Interviewer: How does a nanobody grip a surface where aromatic and aliphatic side chains, which favor burial, lie beside carboxylates that need water or polar partners? The target is a putative lumazine-binding protein from Micromonosporaceae.

Target sequence: MDDRSAILATVRDYWDGWFAGDAERMTGALHPDLVKRGAAIDGTLGKLTGVMTADDMTRWTREGEGIATRPVDTTYEVTVDDVYDQIATVTVRSAIYREYLHLVKTQDGWRILNALYTNVS

Starting nanobody: EVQLLESGGGEVQPGGSLRLSCAASGFTVSSAQLSWYRQAPGKQREWVSTIRFSGKTYYAESVKGRFTISRDNAKNTLYLQMSSLRAEDTAVYYCAKVPGSPFGPYDDEGAYAYWGQGTLVTVKP

Backbone model:
């Protein structure tokens, strides 16, 4: 599997895992040192959420938080913006979120290391 | 516009019970993460209880077994049923909401964007 295809598969495990409550897919998509934040999610410029870790995301996924917040329209588009050796950038666009991801290639495959999202108005 | 309005506070004897209400507008309580916080005079605001988007409930150790958080979708209202009240439960109680439909857990106080004005609970000495 080439790097772009592997990166897409990781991002789909992350996104689909969340809305399906599939903690195993979520765990497989995330680097253990994940740092995730939302920016201006209530519209306040400069305001950030607290840091969300890989353990946080896995636990919330298992608990069904993604299922509980799943929109009617679950379609999304993934753009692999750049791949350079063992790092990559990805944009995910959906009806409710815009998310920018940094991925890193590890011995176990590509993993999401940083995530920054906001709500789509 | 998101608005939260607490009520139901008052004076109560030790061992007594009260039910606090948080009337919500601008969103549906059944699809929200909501919490109760409290602030005693001269102290930092502290977390009391949370009901998450999934409906799972969580409590501070100091209130476990005595307080129950719930929501009523028909009345669009969050509740805190308090029993076995103690002097240390005296505080202004606030309900709070996280913004939007978050893409991940928001467990810290800083994640809450909407706050009510508070309702005072006084447990007599």
């Amino acid at each position: 599997m080439d790097d772009r295809s592997a990166i897409l598969a990781t991002v789909r495990d992350y996104w689909d895992g969340w809305f399906a409550g599939d903690a195993e897919r979520m765990t497989g998509a995330l680097h253990p040192d994940l740092v995730k934040r939302g920016a201006a999610i209530d519209g306040t410029l400069g305001k950030l959420t607290g840091v969300m870790t890989a353990d946080d995301m896995t636990r919330w996924t298992r608990e069904g938080e993604g299922i509980a917040t799943r929109p009617v329209d679950t379609t999304y588009e993934v753009t692999v913006d750049d791949v350079y050796d063992q790092i990559a950038t990805v944009t995910v666009r959906s009806a409710i979120y815009r998310e920018y991801l940094h991925l890193v290639k590890t011995q176990d495959g590509w993993r999401i290391l940083n995530a920054l999202y906001t709500n789509v108005s | 516009e998101v608005q939260l309005l607490e009520s139901g506070g008052g004076e109560v004897q030790p061992g007594g019970s009260l039910r606090l209400s948080c009337a919500a507008s601008g969103f549906t309580v059944s699809s929200a993460q909501l919490s109760w916080y409290r602030q005693a005079p001269g102290k930092q605001r502290e977390w009391v209880s949370t009901i998450r988007f999934s409906g799972k409930t969580y409590y501070a150790e100091s209130v476990k077994g005595r307080f129950t958080i719930s929501r009523d979708n028909a009345k669009n209202t969050l509740y805190l049923q308090m029993s076995s009240l103690r002097a240390e439960d005296t505080a202004v109680y606030y309900c709070a909401k996280v913004p939007g439909s978050p893409f991940g857990p928001y467990d810290d106080e800083g994640a809450y964007a909407y706050w009510g004005q508070g309702t005072l609970v006084t447990v007599k000495p």

Designer: Every structure and binding outcome here is computed, not measured. Initially, the binder's CDR2 loop meets target Glu63 and Glu65, while CDR3 reaches hydrophobic target residues including Trp18, Ile41 and Met52.

Interviewer: Do Q33W and D107I together give the target a stronger partner?

Designer: No, a weaker one is predicted. Binder Gln33 in CDR1 has no steady contact, while Asp107 in CDR3 lies near the like-charged target Asp56. Removing that repulsion sounds helpful, but the variant cannot be placed reliably, and neither mutation can be blamed alone.

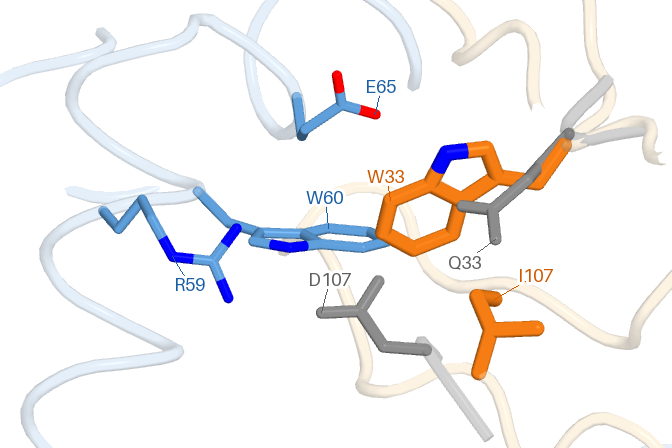
D107I and Q33W overlaid on the earlier pose near target Arg59, Trp60 and Glu65, with old side chains gray, new ones orange and target residues blue. Each close-up shows one of several predicted models, with close polar atoms joined by dashes; the description keeps to bonds found in a majority of the models.

Interviewer: Is R52I an improvement?

Designer: No, a predicted regression. Binder Arg52 in CDR2 rests against target Trp60 and Glu65. Isoleucine's placement is uncertain, but it lacks the reach and positive charge that probably suit an aromatic ring beside an acid.

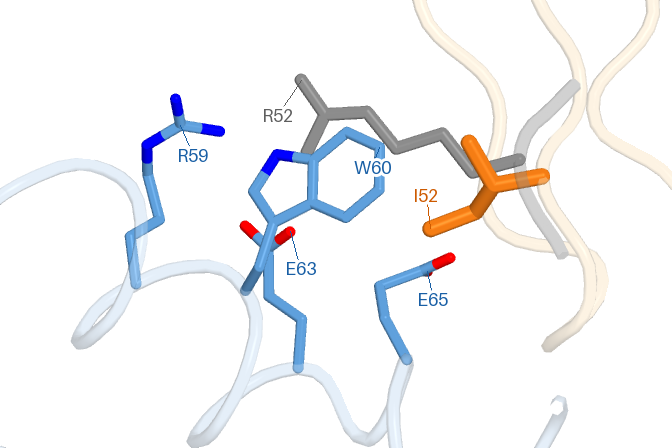
R52I overlaid on the earlier pose near target Trp60, Glu63 and Glu65.

Interviewer: After Q33Y and P105D, does binding go down?

Designer: Yes, modelled binding goes down. Unlike Gln33, binder Pro105 in CDR3 touches the target, at Met52, Asp56 and Trp60. Aspartate might repel that acid, though the pair yields no dependable pose to confirm it.

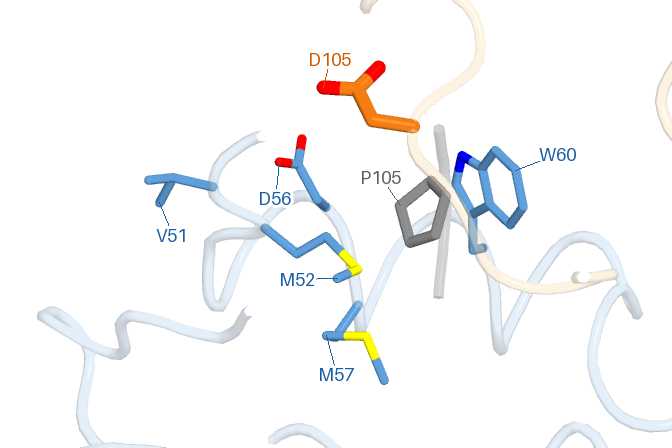
P105D overlaid on the earlier pose near target Met52, Asp56 and Trp60.

Interviewer: Do F53R and K56V damage the interface?

Designer: Yes, binding is expected to suffer. In CDR2, Phe53 touches target Thr69 and makes a backbone hydrogen bond to Glu65, while binder Lys56 lies against target Glu63. The new contacts are unresolved, and the two effects cannot be separated.

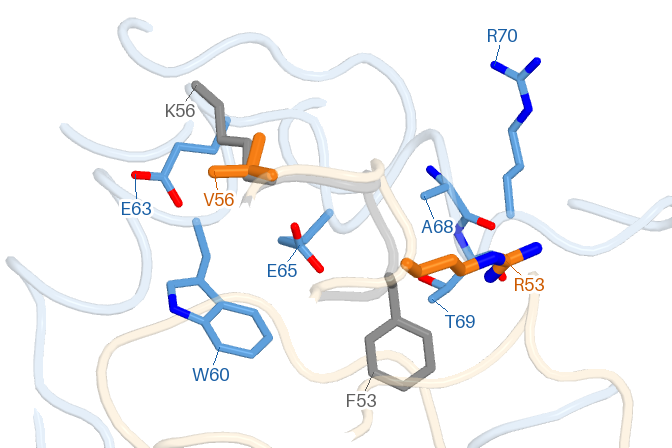
F53R and K56V overlaid on the earlier pose near target Glu63, Glu65 and Thr69.

Interviewer: Y106E with Y114L: stronger or weaker?

Designer: Weaker, by prediction. In CDR3, Tyr114 has no consistent contact, but Tyr106 meets target Ile41 and Thr49 and hydrogen-bonds to Tyr117. Trading its ring for a charge may cost packing, although the mutations come together and their geometry is uncertain.

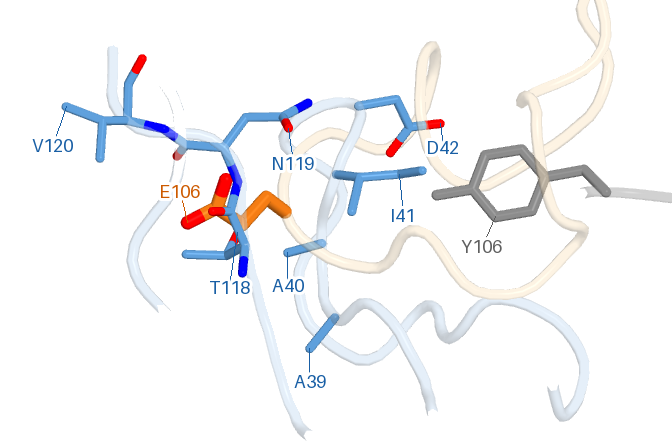
Y106E overlaid on the earlier pose near target Ile41, Asp42 and Asn119.

Interviewer: Does binding rise after S101N?

Designer: Yes, predicted binding rises, and this variant replaces the start as the incumbent. Binder Ser101 in CDR3 makes a backbone hydrogen bond to target Tyr97; asparagine instead lies against target Ile96. Binder Asp108 also gains contact with target Thr49, suggesting that the loop settles differently.

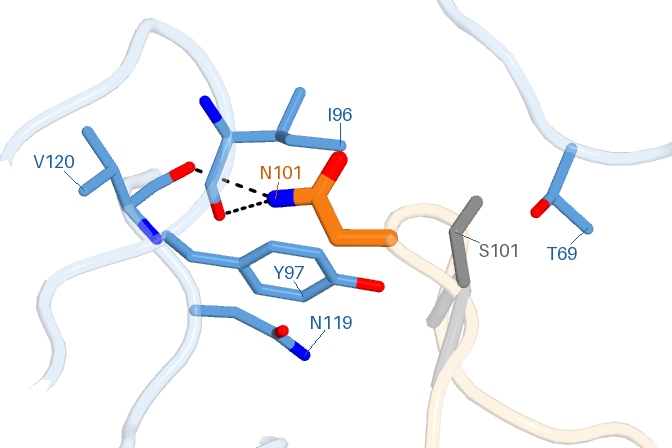
S101N with target Ile96, Tyr97 and Asn119.

Interviewer: Does adding P99V make a stronger partner than that incumbent?

Designer: No, a much weaker one is predicted. Binder Pro99 in CDR3 sits against target Ile41 and Asp42, whereas valine leaves the pose unsettled. Both are nonpolar, so proline's backbone restraint may be what matters.

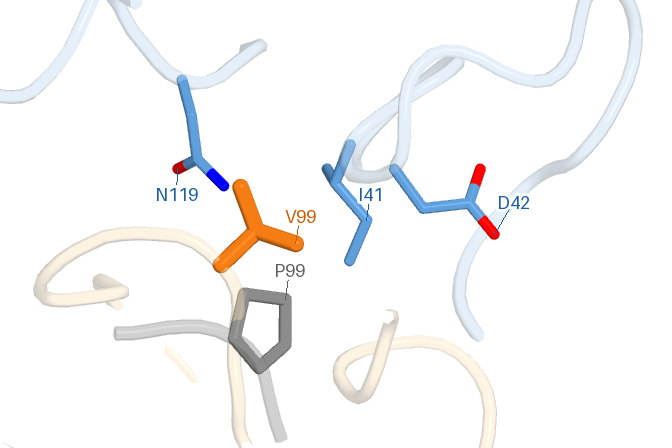
P99V with target Ile41, Asp42 and Asn119.

Interviewer: Is P105D by itself an improvement?

Designer: No, a computed regression. Binder Pro105 now touches target Met52 and Trp60. Aspartate has no trustworthy placement, but a charge plausibly suits this greasy patch poorly, consistent with the earlier paired loss.

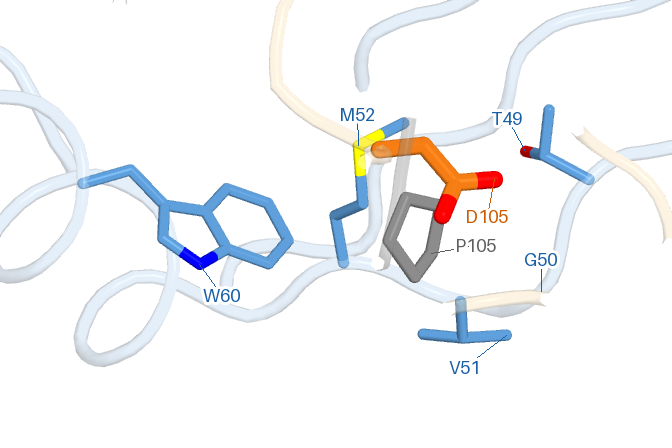
P105D with target Gly50, Met52 and Trp60.

Interviewer: With F53Y and P102L, does binding drop?

Designer: Yes, predicted binding drops sharply. Binder Phe53 contacts target Glu65 and Thr69, while Pro102 in CDR3 only grazes target Tyr97. Without a reliable structure, the added hydroxyl, the leucine or both could be responsible.

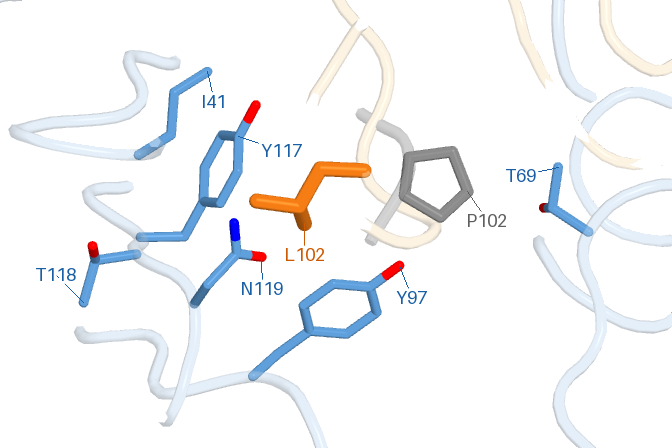
P102L with target Ile41, Tyr97 and Tyr117.

Interviewer: Do R52G and P102G harm the interface?

Designer: Yes, binding is expected to suffer badly, with no clear pose. In the incumbent, Arg52 lies against target Trp60 and forms a salt bridge with Glu65; binder Pro102 merely brushes target Tyr97. Glycines remove those side chains and may loosen both loops.

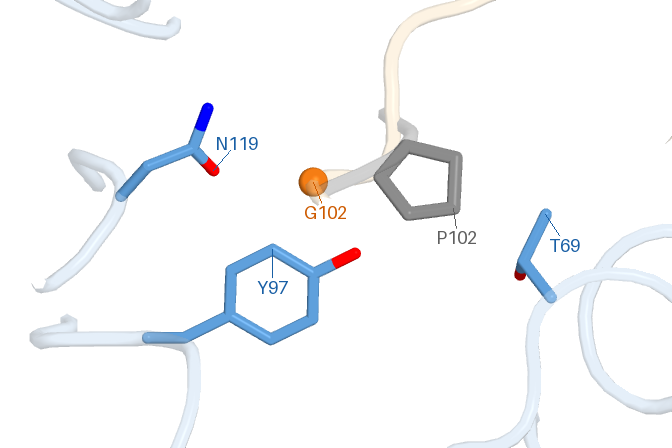
P102G with target Thr69, Tyr97 and Asn119.

Interviewer: Which word fits S54T, stronger or weaker?

Designer: Weaker, by a large predicted margin. Binder Ser54 in CDR2 hydrogen-bonds to target Glu65 through both backbone and side chain. Threonine keeps the hydroxyl, so its extra methyl may crowd that arrangement, though its contacts are undetermined.

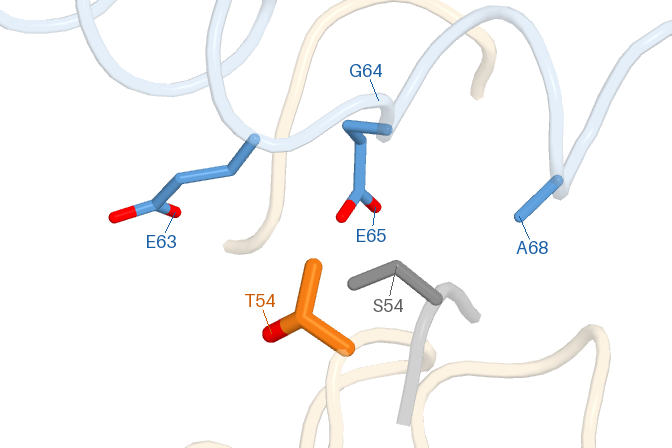
S54T with target Gly64, Glu65 and Ala68.

Interviewer: Does R52Y raise binding?

Designer: No, computed binding falls steeply. The variant has no dependable placement, and tyrosine cannot reproduce arginine's salt bridge to target Glu65. As with isoleucine, hydrophobic bulk beside target Trp60 seems insufficient.

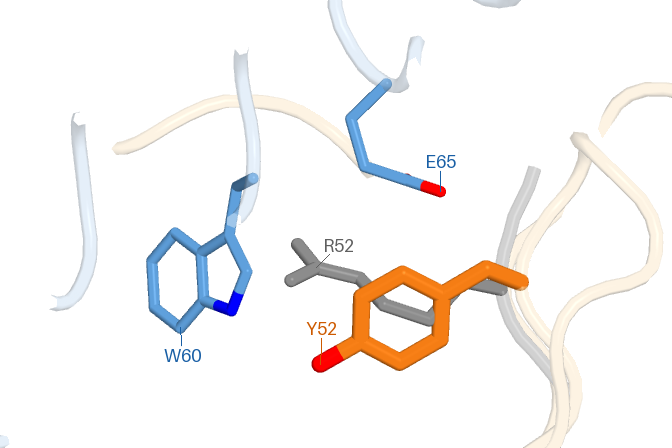
R52Y overlaid on the earlier pose near target Trp60 and Glu65.

Interviewer: Do K56V and P102W give the target a stronger partner?

Designer: Yes, a far stronger one is predicted, and both join S101N in the incumbent. Binder Val56 keeps lysine's contact with target Glu63. Binder Trp102 rests on target Ile41, where proline only skimmed Tyr97. Binder Phe53 gains packing against target Glu65, and Gly110 replaces Tyr112 as the binder's backbone hydrogen-bond partner for target Lys47. Meanwhile, binder Pro99 and Ala113 lose contact with target Ile41 and Asp42, respectively.

The broad indole may bury more nonpolar surface than leucine or glycine could. Still, neither mutation is tested alone, and K56V also appears in a losing pair.

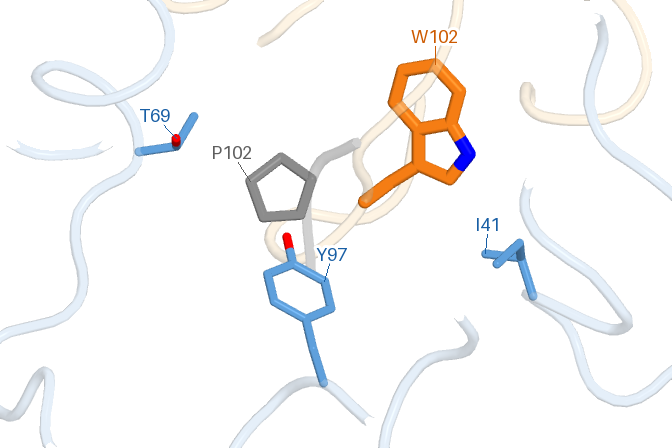
P102W with target Ile41, Thr69 and Tyr97.

Interviewer: After S54Y, does binding go down?

Designer: Yes, modelled binding goes far down. Binder Ser54 still hydrogen-bonds to target Glu65 in the incumbent, whereas tyrosine cannot be positioned with confidence. Together with threonine's result, this suggests little room here.

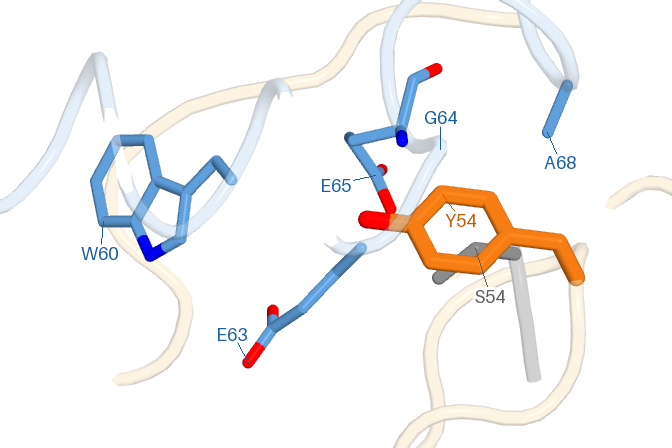
S54Y overlaid on the earlier pose near target Glu63, Gly64 and Glu65.

Interviewer: Does D108E damage the interface?

Designer: No, binding is expected to hold about level, so the incumbent keeps Asp108. Either acid at this CDR3 position touches target Thr49 and hydrogen-bonds to the backbone of Gly50. The extra methylene apparently changes little.

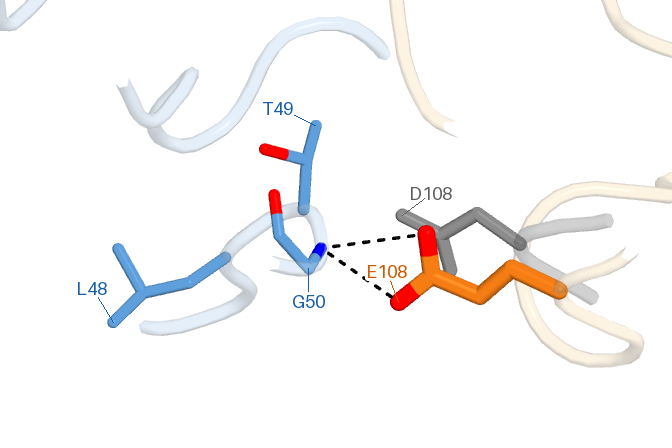
D108E with target Leu48, Thr49 and Gly50.

Interviewer: Which design comes out best overall?

Designer: The one carrying K56V, S101N and P102W. Its predicted binding is far better than the start's, with moderate confidence in the interface.

Its sequence is: EVQLLESGGGEVQPGGSLRLSCAASGFTVSSAQLSWYRQAPGKQREWVSTIRFSGVTYYAESVKGRFTISRDNAKNTLYLQMSSLRAEDTAVYYCAKVPGNWFGPYDDEGAYAYWGQGTLVTVKP

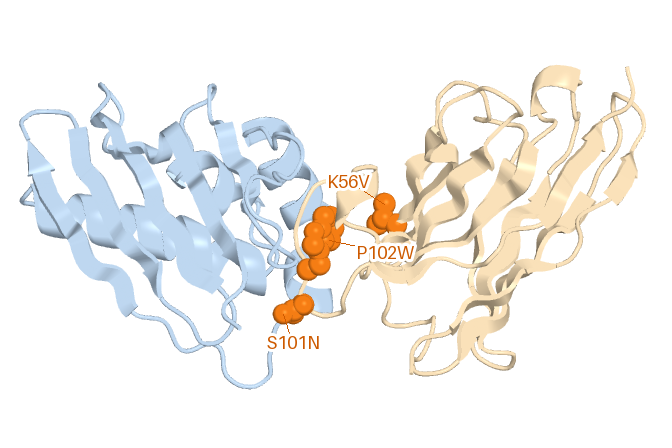
The final complex, with target pale blue, binder pale orange and the side chains from K56V, S101N and P102W as orange spheres.

Interviewer: What does this target want from a binder?

Designer: In CDR2, the predictions favor positively charged Arg52 against target Trp60 and Glu65, with small, polar Ser54 bonding to that same glutamate. Binder Phe53 adds aromatic packing, and Tyr58 hydrogen-bonds to target Arg59 and Glu63.

In CDR3, they favor nonpolar surfaces: Trp102 on target Ile41, supported only alongside binder Val56; Pro105 on target Met52; and Tyr106, now on target Trp60. Binder Phe103, never varied, nestles among target Trp18, Met52, Met57 and Trp60. Either acid serves at binder position 108. Binder Pro99 and Asn101 lack steady final contacts but may shape the loop.

On the binder, the predictions argue against removing the charge at 52, enlarging 54, replacing proline with valine at 99, or putting an acid at 105.